Q: What are the target and the starting design, and how do they fit together?

A: The target is erythrose 4-phosphate dehydrogenase from Pseudomonadota, possibly just one domain of it. Every structure and binding outcome here comes from computation, with no measured affinity behind it.

Target sequence: MTVRVAINGFGRIGRNVVRALYESGRRAEITVVAINELADAAGMAHLLKYDTSHGRFAWEVRQERDQLFVGDDAIRVLHERSLQSLPWRELGVDVVLDCTGVYGSREHGEAHIAAGAKKSALFTSWQ

Starting minibinder sequence: HEIMRRVRKQDKDVAKLIDRGIDPKLLTELLWHFVKFLIAVAFGAPFETLMKLSKKVQRLIDEANAQ

The binder uses two of its helices. The first lies against target residues R12, I13, N16 and the loop around F123. The second runs from target H54 across A20, L21 and I30 to V95 and K119. Two salt bridges join binder D19 to target R12 and binder E29 to target R26. Every swap is made in the binder, and each candidate is compared with the incumbent, the best design so far.

Q: What happens with A to Q at position 15?

A: Predicted affinity is about the same. The alanine, in the first helix, has no steady contact, while glutamine reaches target I13. That added touch is apparently worth little, and the starting design stays.

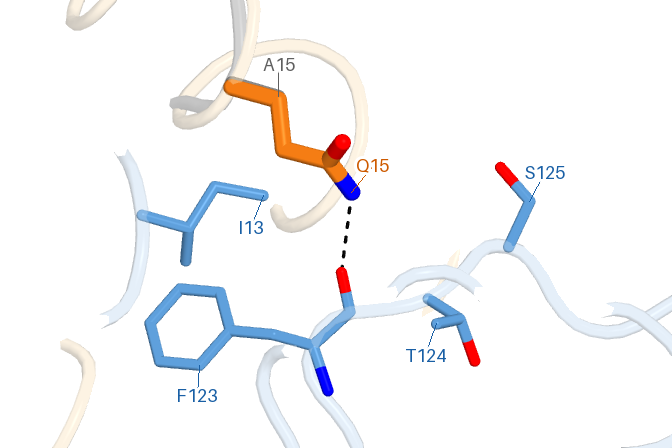
A to Q at position 15 near target I13, F123, T124 and S125, with the old side chain gray, the new one orange and target residues blue. In every panel, a dashed line is a polar contact in that particular model; the description keeps to bonds found in a majority of the models.

Q: How about R to M at position 8, E to V at position 29 and F to Y at position 34?

A: Computed binding holds level, so the incumbent remains. Position 8 loses target W126, position 29 loses its salt bridge to target R26, and tyrosine meets target F123 as phenylalanine does. Either the lost contacts matter little, or new ones, from binder P24 to target H54 and binder V35 to target L21, compensate.

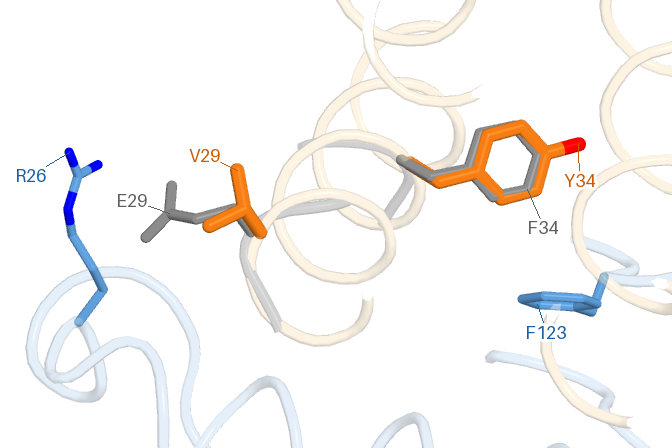
F to Y at position 34 and E to V at position 29, with target R26 and F123.

Q: And R to K at position 8, D to E at position 11 and W to F at position 32?

A: This candidate is predicted to bind about as well, and is not kept. Lysine trades target W126 for a faint touch on S125, and glutamate still hydrogen-bonds to target T124 and S125. Phenylalanine keeps all of the tryptophan's partners except target E29, so a smaller ring seems adequate there.

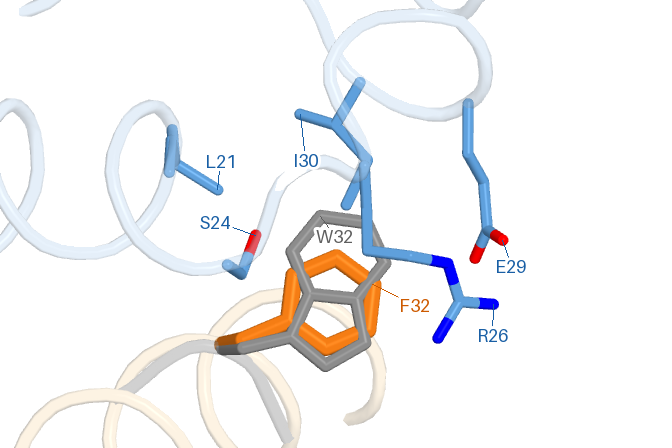
W to F at position 32, with target L21, S24, R26, E29 and I30.

Q: What about D to M at position 11, L to I at position 31 and W to F at position 32?

A: The candidate is predicted to bind more tightly, and all three swaps carry forward. Methionine gives up the aspartate's backbone hydrogen bonds but lies along target L122, F123 and T124. Isoleucine, in the second helix, exchanges target F123 for V17, and binder A15 now meets target S125. F32 also appears in the previous, neutral candidate, which suggests that closer nonpolar packing at 11 or 31 helps, though neither is isolated.

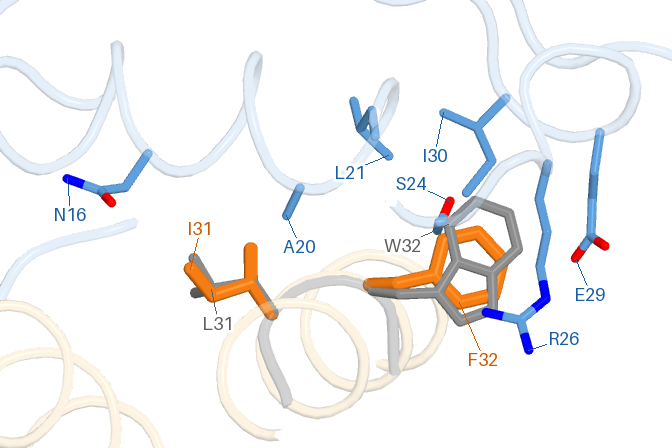
W to F at position 32 and L to I at position 31, with target N16, A20, L21, S24, R26, E29 and I30.

Q: Next, M to L at position 11, I to L at position 22 and F to E at position 32?

A: Computed binding goes down sharply, and the incumbent stands. Glutamate forms a salt bridge with target R26 but abandons L21 and I30, while binder E29 loses its own bridge to that arginine. L11 no longer reaches target L122, and loop position 22 only grazes target H54 either way. Replacing a ring with a charge on a hydrophobic patch is a plausible main cost.

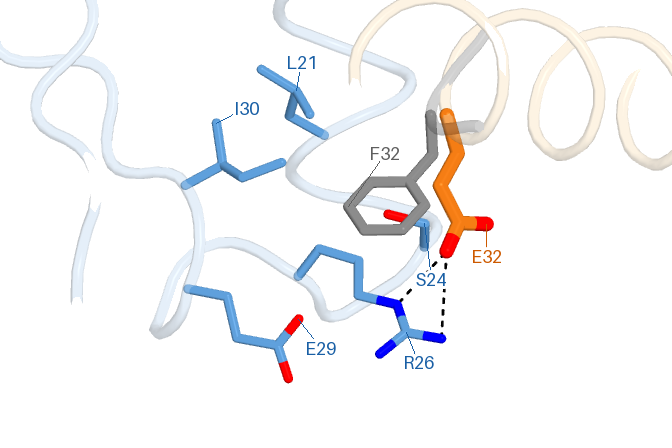
F to E at position 32, with target L21, S24, R26, E29 and I30.

Q: What comes of I to Q at position 18, L to S at position 27 and I to L at position 39?

A: Predicted affinity is far lower, so none is kept. Glutamine hydrogen-bonds to target R12 and N16, and serine to target H54, in place of nonpolar packing. L39 loses target V3, and binder V14 comes off target F123. The new polar bonds seem not to repay the lost packing, but the blame cannot be divided.

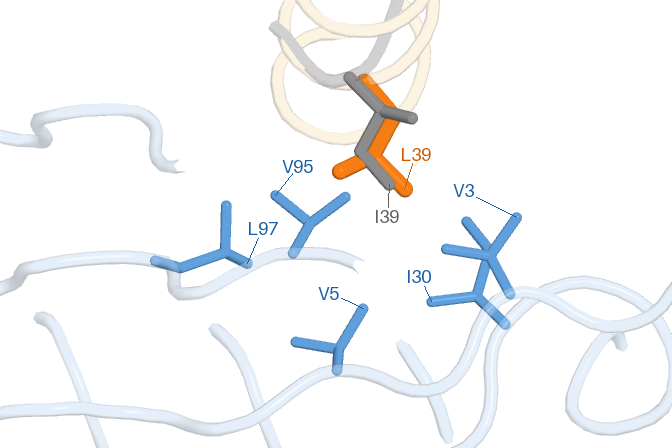
I to L at position 39, with target V3, V5, I30, V95 and L97.

Q: And V to Y at position 14 alone?

A: It is predicted to bind more weakly, and valine stays. Tyrosine still touches target F123, but binder M11 loses target L122, and binder I18 loses target N16 and its backbone hydrogen bond to H54. The bulky ring probably nudges the first helix out of position.

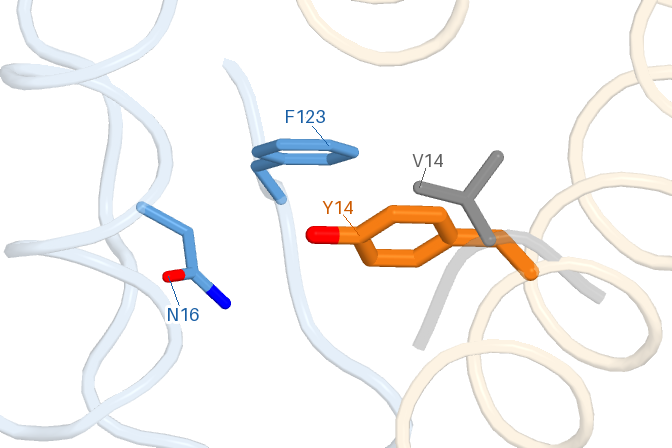
V to Y at position 14, with target N16 and F123.

Q: What does A to I at position 15 do?

A: Computed binding goes up, making this the incumbent. Alanine reaches only target S125, whereas isoleucine fits against I13, F123, T124 and S125. A branched hydrophobic side chain appears to fill this space in a way that the polar glutamine, tried on the starting design, does not.

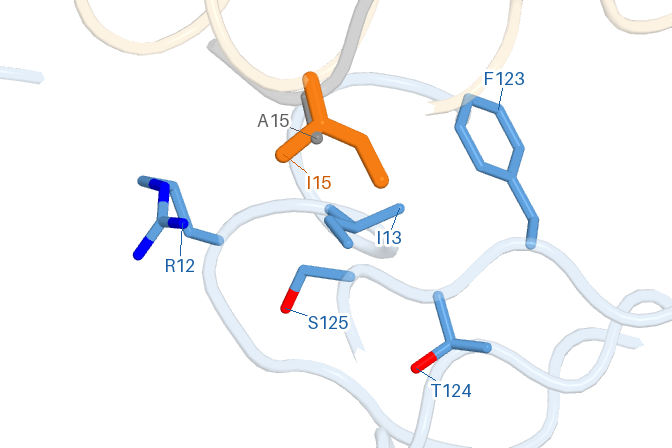
A to I at position 15, with target R12, I13, F123, T124 and S125.

Q: How does I to T at position 31 fare?

A: Predicted affinity hardly moves, and isoleucine is retained. Threonine covers the same target residues, N16, V17 and A20, although binder I18 loses its backbone bond to target H54. The similar branched shape may be why a hydroxyl is tolerated.

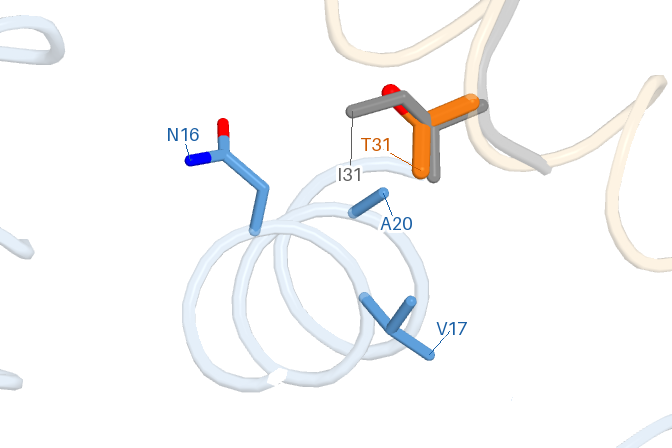
I to T at position 31, with target N16, V17 and A20.

Q: What about K to D at position 55?

A: Computed binding is essentially unchanged, as is the incumbent. This position is in the third helix, where neither residue has a steady target contact, so reversing the charge presumably has little to act on.

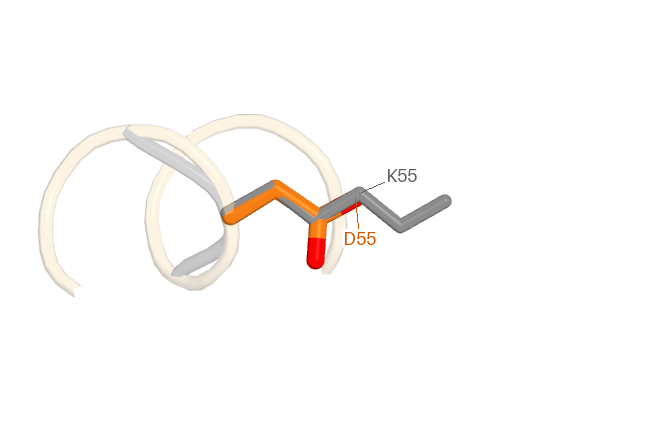
K to D at position 55, with no target residue close enough to be drawn.

Q: And L to W at position 38?

A: The swap is computed to be strongly unfavorable and is dropped. Tryptophan, in the second helix, adds target L97 and A121 to the leucine's contact with F123. However, binder V14 and I15 both lose target F123, and I15 also loses T124. The large ring seems to gain its contacts by crowding out the first helix.

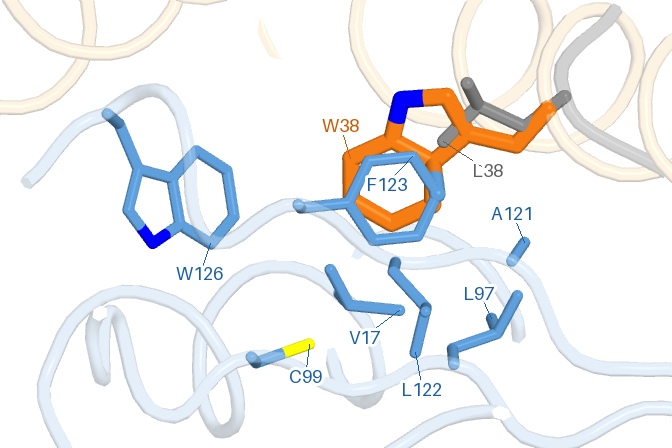
L to W at position 38, with target V17, L97, C99, A121, L122, F123 and W126.

Q: What happens with L to N at position 27?

A: The candidate is predicted to bind much like the incumbent, which stays. Asparagine keeps the leucine's packing against target H54 and adds hydrogen bonds to it and to target N16. A polar residue thus seems acceptable here, though the extra bonds bring no clear gain.

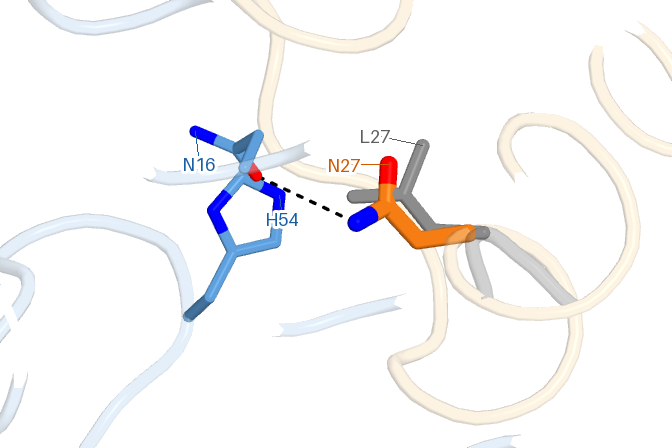
L to N at position 27, with target N16 and H54.

Q: Now M to Q at position 11, F to P at position 32 and V to A at position 35?

A: Predicted affinity is lower, and the swaps are discarded. Glutamine hydrogen-bonds to the backbone of target L122 but loses the methionine's packing on F123 and T124. Proline loses target S24 and I30, and may strain the helix. Alanine only brushes target L97 and F123, and no longer meets V17. Thinner hydrophobic coverage at all three positions may explain the drop.

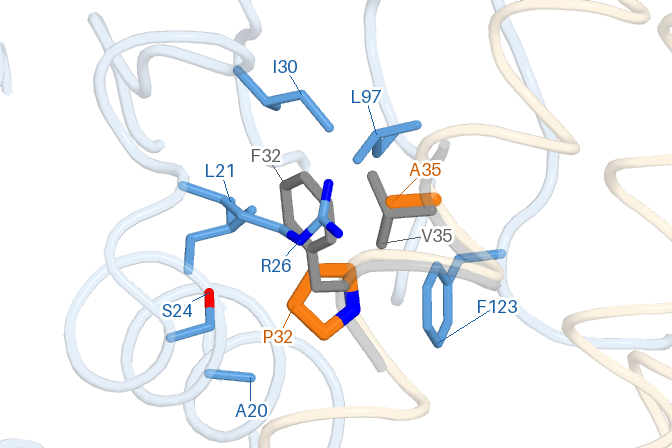
F to P at position 32 and V to A at position 35, with target A20, L21, S24, R26, I30, L97 and F123.

Q: How about H to N at position 1, L to F at position 17 and D to E at position 19?

A: This candidate is predicted to bind better and becomes the incumbent, with all three swaps. Position 1 has no steady contact before or after, and F17 gains only a glancing one with target H54. E19 gives up the salt bridge to target R12, merely skimming R12 and S53. These contacts do not explain the gain.

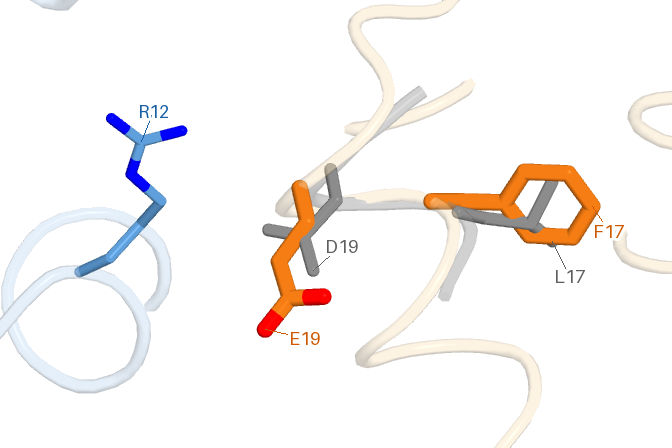
D to E at position 19 and L to F at position 17, with target R12.

Q: And K to P at position 12?

A: Computed binding stays about level, so lysine remains. Its faint touch on target Q127 disappears, while binder I18 picks up target F123 and binder F43 picks up target V95. Proline often disturbs a helix, but no net cost shows here.

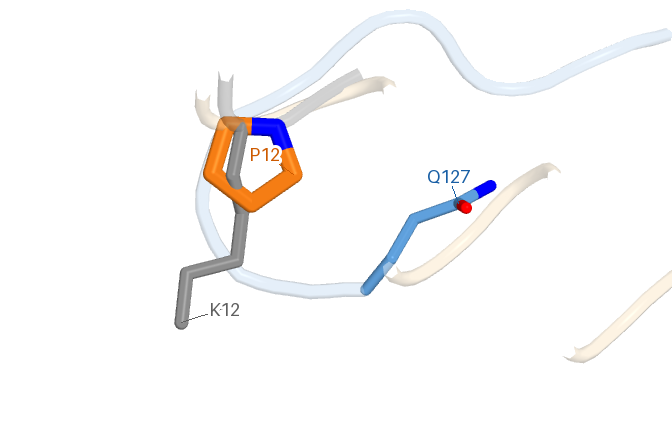
K to P at position 12, with target Q127.

Q: What about M to I at position 11, I to S at position 15 and I to K at position 31?

A: The result is predicted to bind much more weakly and is set aside. I11 leaves target L122, F123 and T124 for W126, and S15 retains only a trace of contact with target I13. Lysine hydrogen-bonds to target N16 but loses V17. Binder V14, T28 and V35 also lose contacts, suggesting that both helices loosen.

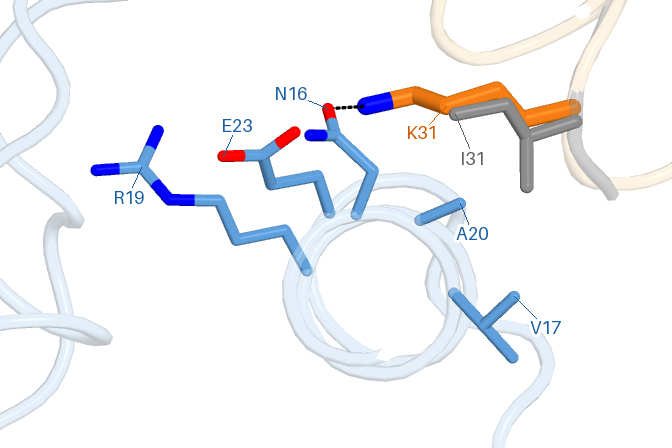
I to K at position 31, with target N16, V17, R19, A20 and E23.

Q: Then V to L at position 14, F to M at position 17 and L to F at position 38?

A: Computed binding goes down steeply, leaving the incumbent in place. L14 still meets target F123, and position 17 still just grazes target H54. F38 adds target A121 and W126, but binder I15 loses target F123 and S125. This echoes the single swaps at 14 and 38, so crowding around target F123 is a likely cause.

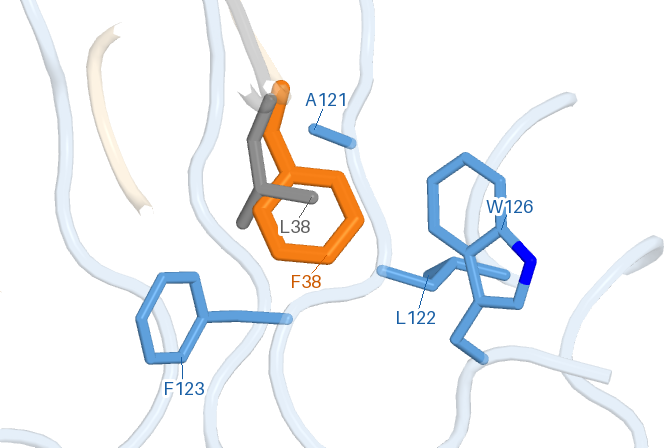
L to F at position 38, with target A121, L122, F123 and W126.

Q: What do H to D at position 33, A to Q at position 42 and F to Y at position 43 do?

A: Predicted affinity is comparable, and none carries forward. D33 forms a salt bridge with target R26 as binder E29 loses one. Glutamine extends from target K119 to S120 and A121, and tyrosine trades target D94 and K118 for V95. The gains and losses may simply cancel.

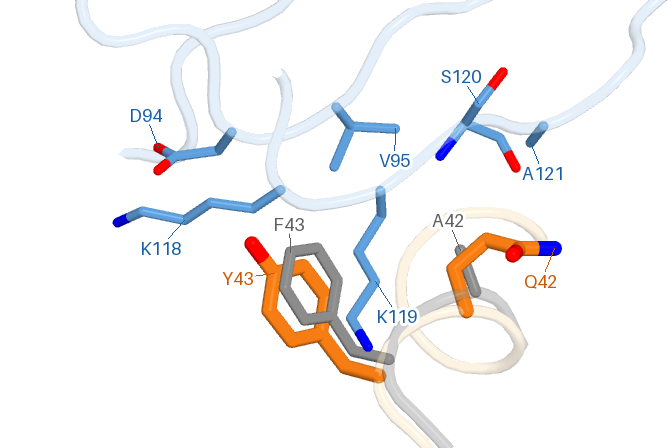
F to Y at position 43 and A to Q at position 42, with target D94, V95, K118, K119, S120 and A121.

Q: And M to F at position 11, I to Y at position 18 and A to Q at position 42?

A: Together they are computed to be highly unfavorable, and the incumbent holds. F11 loses target L122, while Y18 adds packing on target H54 and a hydrogen bond to N16. Binder V14 and I15 both come off target F123. Q42 makes the same contacts as in the previous, neutral candidate, so suspicion falls on the rings at 11 and 18.

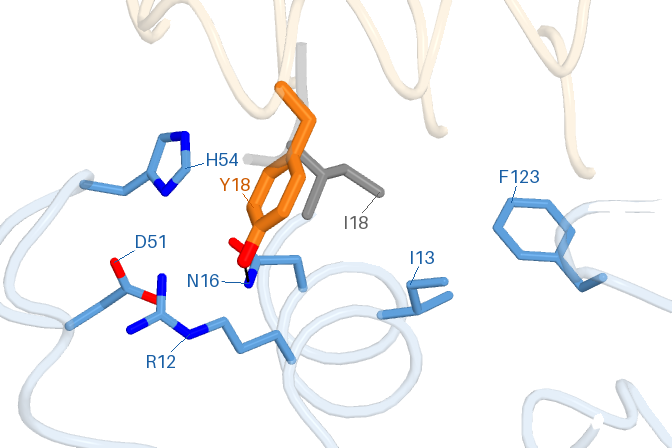
I to Y at position 18, with target R12, I13, N16, D51, H54 and F123.

Q: Which design is best overall?

A: It is the one carrying N1, M11, I15, F17, E19, I31 and F32. It is predicted to bind far more tightly than the start, and its interface is modelled with confidence.

Final sequence: NEIMRRVRKQMKDVIKFIERGIDPKLLTELIFHFVKFLIAVAFGAPFETLMKLSKKVQRLIDEANAQ

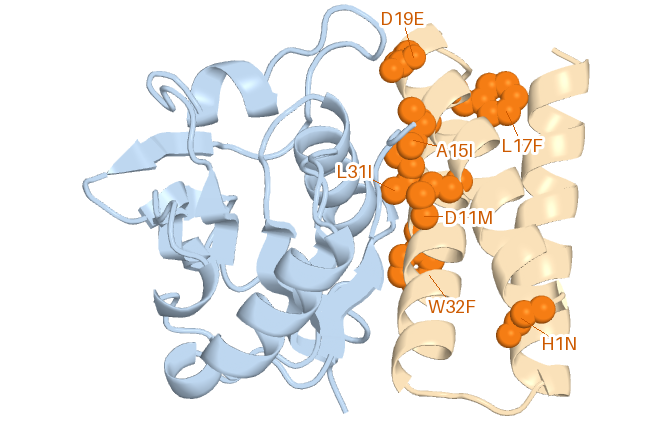
The whole final complex, with the target pale blue, the binder pale orange and side chains that differ from the start as orange spheres.

Q: What does this target want from a binder?

A: The predictions favor well-fitted hydrophobic side chains around target F123, supplied by binder M11, V14, I15, F34, V35 and L38. Isoleucine at 15 is the one gain traced to a single swap. Every candidate that replaces M11 or I18 is predicted to bind worse, though always with other swaps present.

Along the second helix, the predictions favor a branched residue at 31, either isoleucine or threonine, and an aromatic ring at 32 over target L21 and I30. Binder I39 covers target V3, I30 and V95. Positions 27, 42 and 43 appear to accept more polar residues, and added hydrogen bonds or salt bridges bring no clear predicted benefit.

The things to avoid are larger side chains at 14 and 38 and, less certainly, rings at 11 and 18, a charge at 31 or 32, proline at 32, and small residues at 15 and 35. Above all, the predictions disfavor new contacts that cost the first helix its seat on target F123.